The target, a DNA hydrolase from Actinomycetes: MTCTETFEAIRYTADVVVTTTDGYVLLIERGWEPFKGQWALPGGHVDPGETSRAAAARELAEEAGVHAAPEELDQVGTFDRPDRDPRGRYVTVAYRLTVIPGTIVEAGDDATNARWWPLSDLPPLAFDHADILAAVALI

The starting design, a 67-residue minibinder: PYDYRIEDGFVILVDPEGEEVPVPEKDPNGQEFLMIVAGMSEADRRETIAEFWTIMKSMQDEQRAAQ

Predicted complex (target, then binder):
Amino acid sequence: MTCTETFEAIRYTADVVVTTTDGYVLLIERGWEPFKGQWALPGGHVDPGETSRAAAARELAEEAGVHAAPEELDQVGTFDRPDRDPRGRYVTVAYRLTVIPGTIVEAGDDATNARWWPLSDLPPLAFDHADILAAVALI
Amino acid sequence: PYDYRIEDGFVILVDPEGEEVPVPEKDPNGQEFLMIVAGMSEADRRETIAEFWTIMKSMQDEQRAAQ
């Protein structure tokens, strides 16, 4: 019997770790389940015809008002643990960006809040985003 | 370099060493890959192929390990 006939359909997303050199990370407060009220990295689904890099840059601008060209983002890796998202088989391509301290952030519409958090005192993080932050710290 | 081809009803994702990960063309992941890469430049497509190869390879390994 071959085991190559079916794969669980993935949800292809991108997230971005934006930090300052003085030890802060940009997080978005989730307005909906799962993890409502917890904090997450900016990010979302990759659209048709869009690279994950472009999606990360677009979502960063939409959710937090931070504008970066896709080329300014550095790819960290893919995160694809089967149970990282309770909604289904979500995979994410994670990126990082370093900005100057004091960079102004502005949450998108009513559904989100955007804030700098000290890396030394993080809130509870949604999904596997604590693991993504740990991976960024190692590079 | 990472590349892909369509052969005998499969999207064949290929890594720089020539290692192949076949995804059935009718599979939702095969369809999503093709939709995403449609119209991309060669450089953008290679980055996307690399990501999909990595993801689909991980899923293939999961399935084989579970047997």
């Amino acid at each position: 019997m071959t085991c190559t006939e079916t794969f669980e359909a993935i949800r292809y997303t991108a997230d971005v770790v934006v930090t300052t050199t003085d030890g802060y990370v940009l997080l978005i407060e989730r307005g909906w389940e799962p993890f409502k009220g917890q904090w997450a990295l900016p990010g979302g689904h990759v659209d048709p015809g869009e690279t994950s890099r472009a999606a990360a840059a677009r979502e960063l601008a939409e959710e937090a008002g931070v504008h970066a060209a896709p080329e300014e983002l550095d790819q960290v890796g893919t995160f694809d643990r089967p149970d990282r998202d309770p909604r289904g088989r979500y995979v994410t391509v994670a990126y990082r960006l370093t900005v100057i301290p004091g960079t102004i952030v502005e949450a998108g519409d009513d559904a989100t809040n955007a804030r700098w958090w000290p890396l030394s005192d993080l809130p509870p993080l949604a999904f596997d985003h604590a693991d993504i932050l740990a991976a960024v710290a190692l590079i | 370099p990472y590349d892909y081809r369509i052969e005998d009803g499969f999207v064949i994702l290929v890594d720089p060493e020539g290692e192949e990960v076949p995804v059935p063309e009718k599979d939702p992941n095969g369809q999503e890959f093709l939709m995403i890469v449609a119209g991309m430049s060669e450089a953008d497509r290679r980055e996307t192929i690399a990501e999909f190869w990595t993801i689909m390879k991980s899923m293939q390994d999961e399935q084989r390990a579970a047997q």

The site spanned target loops carrying F7, I10, G49, D80 and R89, strands carrying Y12, V91 and V93, and a helix carrying S52 and R53. The binder met it mainly through two helices. All structures and effects described here came from computational prediction, and real binding may differ. Mutated positions are the binder's, and "the parent" is the best design at that point.

## Design 1

The mutations were D to N at position 27, I to A at 55 and R to S at 64. D27 had hydrogen-bonded to target F7's backbone, I55 had rested on target V91, and R64 had no regular partner. Predicted binding was greatly reduced, with no reliable placement of the binder. Lost hydrophobic bulk at 55 may have contributed.

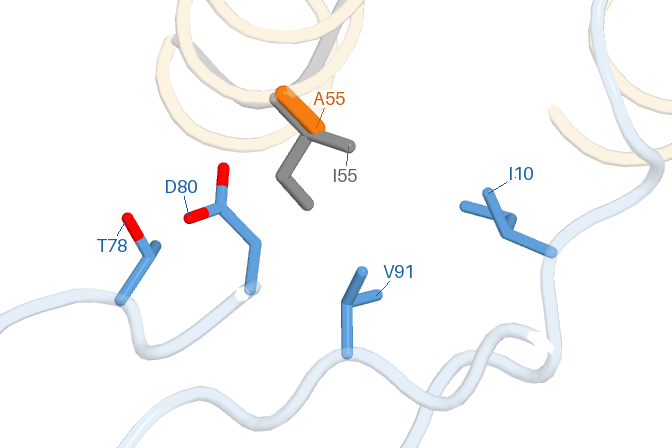
I to A at 55 on the parent's pose (old side chain gray, new orange), with target I10, D80 and V91 in blue. Throughout, dashed lines are the polar contacts of just the one model drawn; the discussion ignores those that don't recur across predictions.

## Design 2

E to F at position 32 came with S to E at 58. E32 had grazed target I10 and Y12, while S58 had hydrogen-bonded to target D80. Computed binding went down. F32 packed against target Y12, but E58 sat beside target D80, where repulsion between acids may have outweighed that gain.

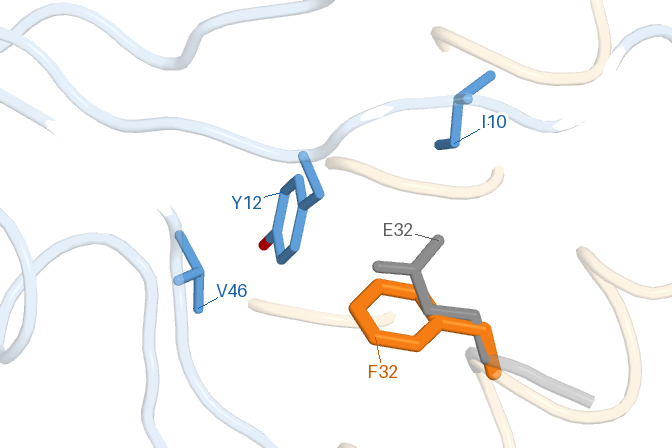
E to F at 32, near target I10 and Y12.

## Design 3

This design combined D to E at position 27, N to P at 29 and R to K at 64. D27 and N29 had hydrogen-bonded along the target backbone at F7, E8 and I10. It scored far below the parent and could not be placed confidently. One possible cause was that proline cannot reproduce asparagine's side-chain hydrogen bonds.

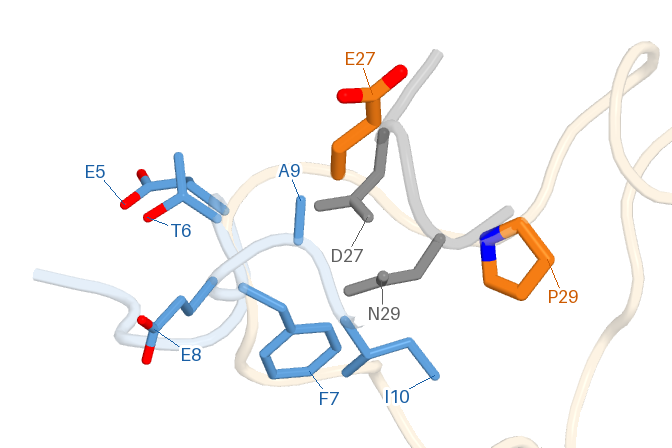
N to P at 29 and D to E at 27 on the parent's pose, along target E5 to I10.

## Design 4

D to P at position 27, beside target F7, accompanied E to F at 51. E51 had hydrogen-bonded to target Y12, S52, Q75 and Y95. The modelled interface deteriorated sharply, leaving the pose uncertain. Phenylalanine probably suited those polar partners poorly, though proline may also have distorted the binder's loop.

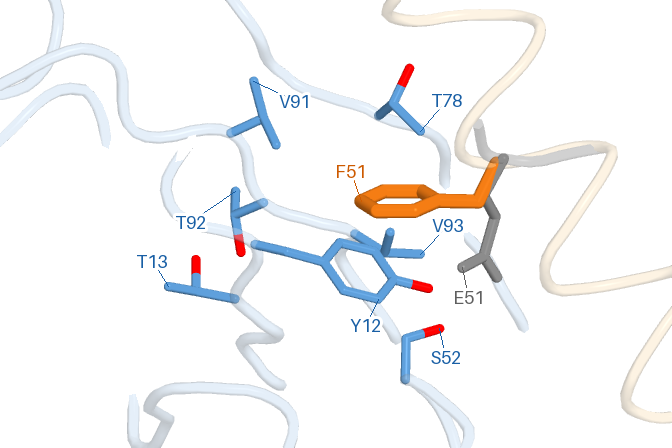
E to F at 51 on the parent's pose, near target Y12, S52 and V93.

## Design 5

Next came P to D at position 28, M to R at 59 and Q to M at the non-contacting 67. P28 had touched target A9, and M59 had lain against target F7, E8, I10 and R89. The modelled interaction got much weaker. D28 lost contact. R59 hydrogen-bonded to target E8's backbone but left target I10 and brought positive charge near target R89, plausibly a costly exchange.

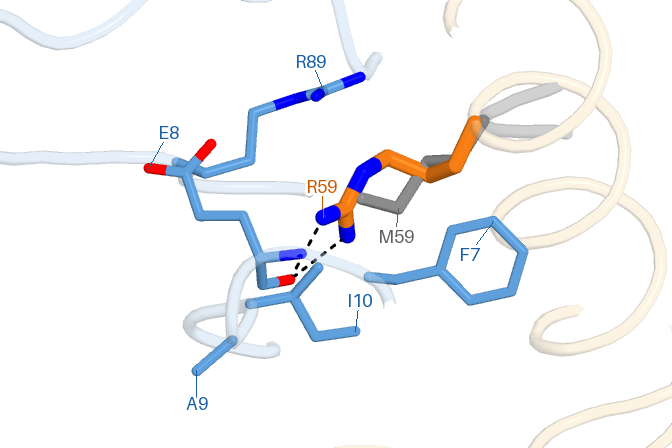
M to R at 59, among target F7, E8, I10 and R89.

## Design 6

F to R at position 52 was paired with Q to R at 63. F52 had covered target I10 and Y12, while Q63 had met target F7 and the T6 backbone. Computed binding went down steeply, and no dependable pose emerged. Putting charge on a hydrophobic patch was a likely penalty.

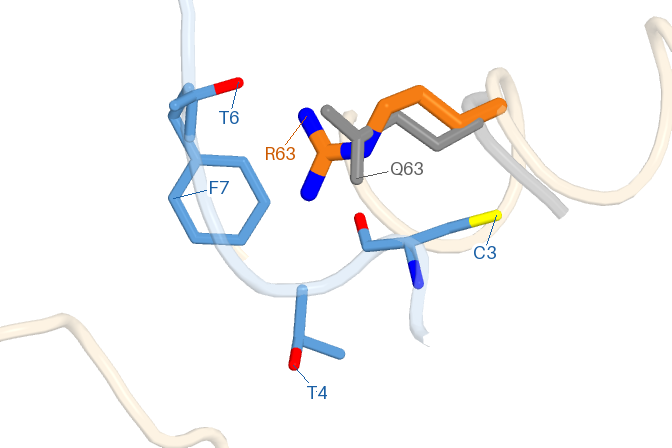
Q to R at 63 on the parent's pose, near target T6 and F7.

## Design 7

The mutations were M to A at position 35 and D to Y at 44, whose old side chains had touched target P48 and T51, respectively. Predicted binding was improved, and this design became the parent. A35 only brushed target G49, as Y44 did target T51. Elsewhere, binder P24, E32 and I36 gained packing against target F7, Y12 and G49, while hydrogen bonds to the F7 and G49 backbones disappeared. The binder may have settled differently, but neither mutation could be credited alone.

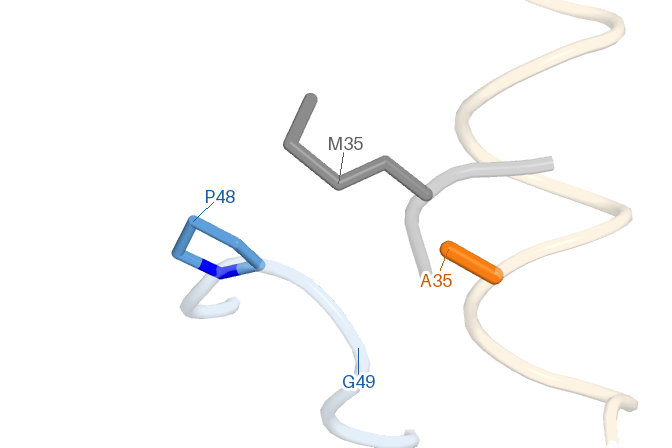
M to A at 35, beside target P48 and G49.

## Design 8

This design carried F to M at position 10, A to L at 35 and F to M at 52. The old residues had touched target C3, G49 (lightly) and Y12, respectively. The modelled interaction became far weaker, with no trustworthy pose. Lost aromatic packing or renewed bulk at 35 could have been responsible.

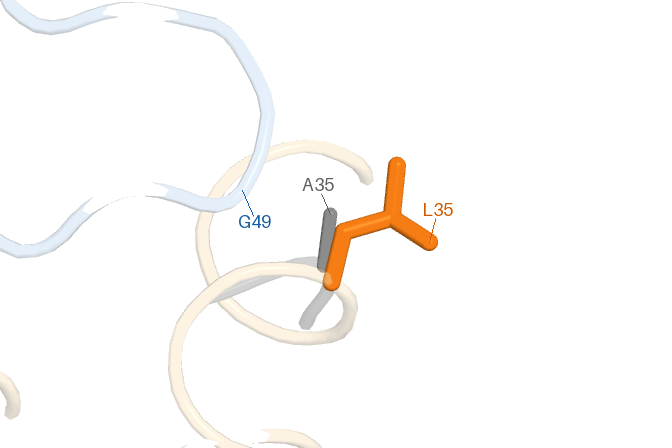
A to L at 35 on the parent's pose, beside target G49.

## Design 9

E to Q at position 51 joined M to Q at 59. E51 had bonded to the polar cluster around target Y12, and M59 had packed against target F7 and I10. Predicted binding was sharply reduced, and placement became unreliable. The amides removed a charge at 51 and hydrophobicity at 59, and either may have mattered.

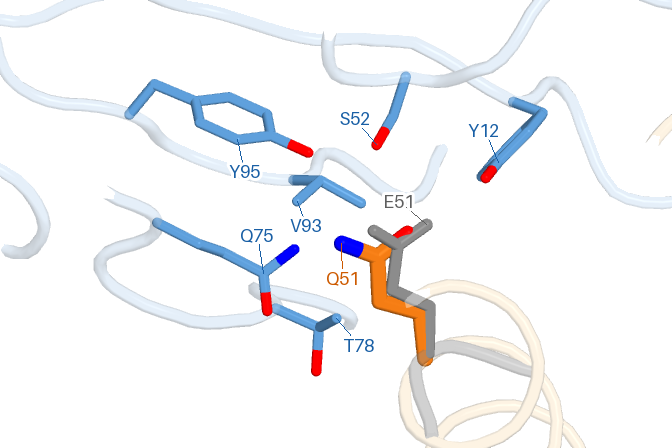
E to Q at 51 on the parent's pose, among target Y12, S52, Q75 and Y95.

## Design 10

Here the mutations were E to F at position 32, Q to I at 60 and Q to D at 63. E32 had touched target Y12, and both glutamines had touched target E5. The design scored far below the parent, its pose unresolved. D63 may have repelled target E5.

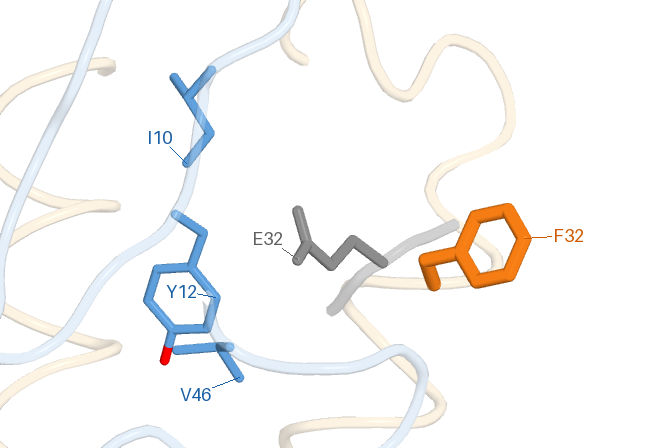
E to F at 32 on the parent's pose, near target I10 and Y12.

## Design 11

I to S at position 55 came with Q to R at 63. I55 had contacted target I10 and V91, and Q63 target E5 and T6. The modelled interface deteriorated severely, with no clear pose. Serine, like alanine earlier, was probably too small for the hydrophobic patch, although R63 had also appeared in a poor design.

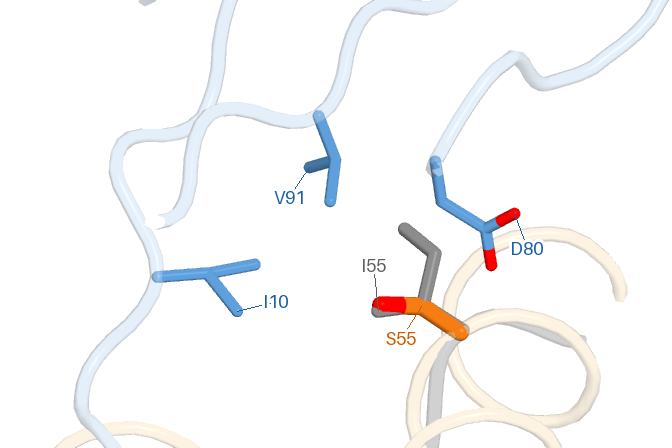
I to S at 55 on the parent's pose, near target I10 and V91.

## Design 12

This design made E to D at position 51, S to R at 58 and Q to N at 63. The old residues had hydrogen-bonded to the target's Y12 cluster, D80 and T6 backbone, respectively. Computed binding went up, and all three mutations were carried forward.

D51 kept hydrogen bonds to target Y12 and S52 but lost those to Q75 and Y95. R58 formed a salt bridge with target D80 and reached target T78's backbone. N63 kept the bond to target T6 and added one to E5. Charge pairing at 58 was a plausible contributor, consistent with the decline when glutamate sat there, but it was never tested alone.

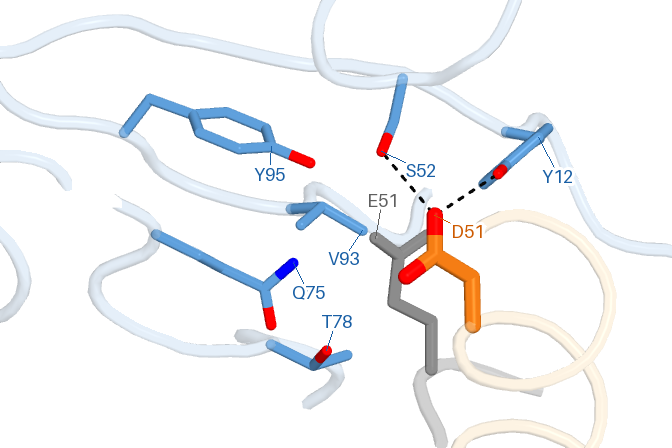
E to D at 51, among target Y12, S52, Q75 and Y95.

## Design 13

V to I at position 37 accompanied E to R at 62. V37 had no stable contact, whereas E62 had formed a salt bridge with target R89. Predicted binding was essentially unchanged, so the parent stayed. R62 paired with target D80 and touched target P82, perhaps offsetting its proximity to the positive R89.

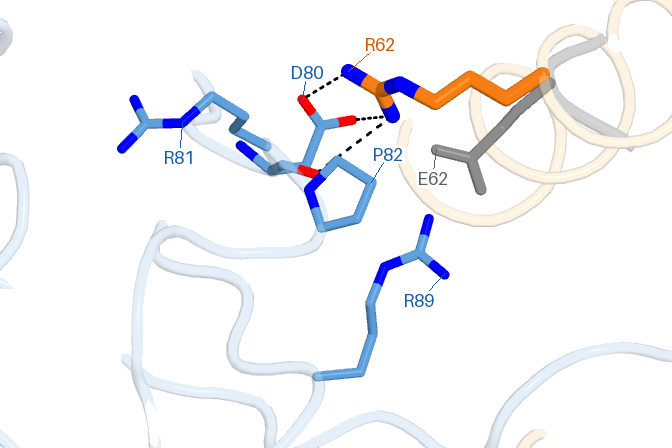
E to R at 62, near target D80, P82 and R89.

## Design 14

The mutations were E to A at position 32, A to P at 35 and D to T at 51. E32 and A35 had only skimmed the target, while D51 had bonded to target Y12 and S52. The modelled interaction got much weaker, and the pose was doubtful. Proline may have disrupted the binder's first helix, or the missing acid at 51 may have hurt.

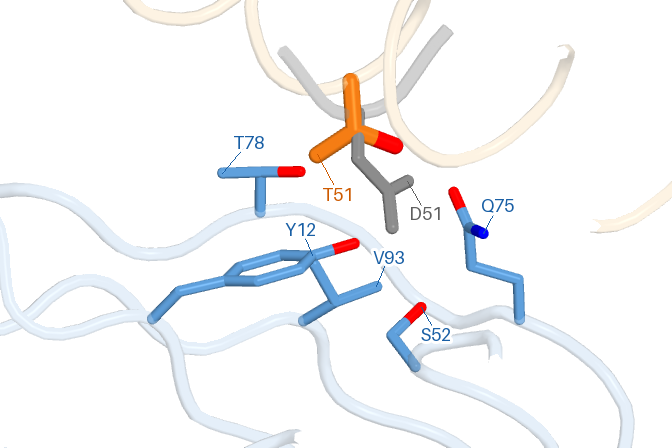
D to T at 51 on the parent's pose, near target Y12 and S52.

## Design 15

Q to L at position 60 was combined with E to R at 62. Q60 had leaned on target F7, and E62 had paired with target R89. Computed binding went far down, without a reliable pose. Since R62 had been tolerated in design 13, suspicion fell on L60 or the combination, though the contacts offered no explanation.

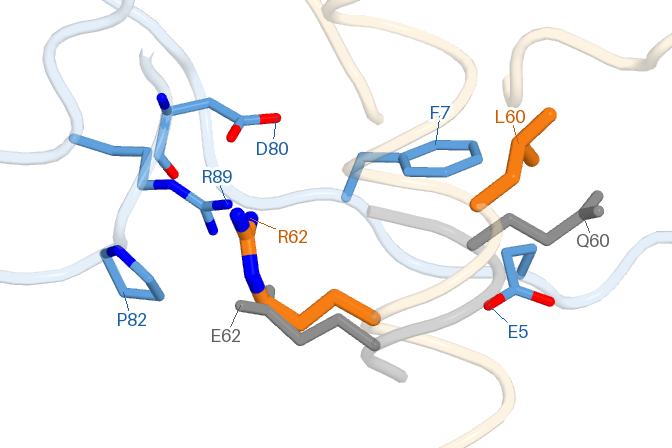
E to R at 62 and Q to L at 60 on the parent's pose, near target F7, D80 and R89.

## Design 16

E to D at position 32 and I to V at 55 each removed a carbon. E32 had grazed target I10 and Y12, and I55 had packed against both and target V91. The design scored below the parent. V55 no longer reached target Y12, and binder R58 lost its bond to target T78, suggesting that isoleucine's extra reach helped seat the helix.

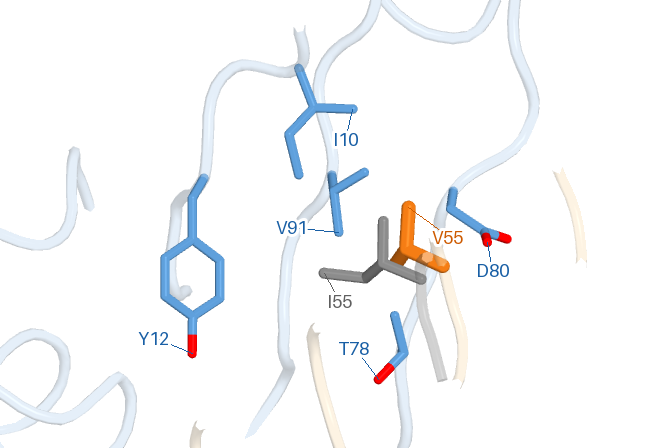
I to V at 55, among target I10, Y12 and V91.

## Design 17

This design carried D to S at position 27, Y to F at 44 and E to D at 47. D27 had touched target F7, Y44 had touched target T51, and E47 had formed a salt bridge with target R53. The modelled interface deteriorated. S27 lost contact, while F44 and D47 merely brushed target T51. Aspartate was probably too short to keep the salt bridge.

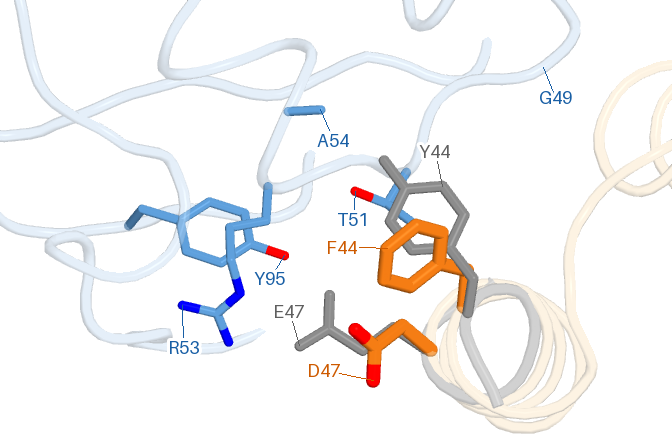
E to D at 47 and Y to F at 44, near target T51 and R53.

## The resulting binder

The best overall was design 12, which included design 7's mutations: PYDYRIEDGFVILVDPEGEEVPVPEKDPNGQEFLAIVAGMSEAYRRETIADFWTIMKRMQDENRAAQ

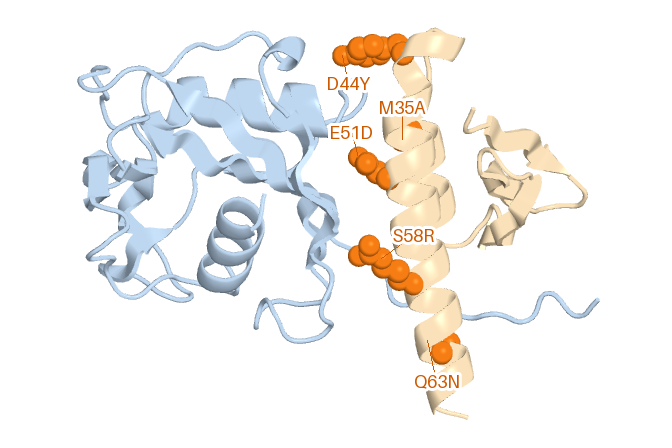
The final complex, with the target pale blue, the binder pale orange and side chains that differ from the start as orange spheres.

The predictions favored a hydrophobic center on the binder's second helix: aromatic F52 and a full-length I55 against target Y12, with M56 and M59 over target F7. Around it they favored complementary polar groups, namely an acid at 51 for target Y12 and S52, glutamate at 47 for target R53, and arginine at 58 for target D80. Binder amides at 29 and 63 held the target's backbone, a small residue suited 35, and 62 could take either charge in at least one setting.

The predictions argued against shrinking 55, neutralizing 51, putting polar side chains at 52 or 59, placing acids beside target D80 or E5, and adding prolines in or near the first helix. Because mutations always came in groups, each of these preferences remains an inference.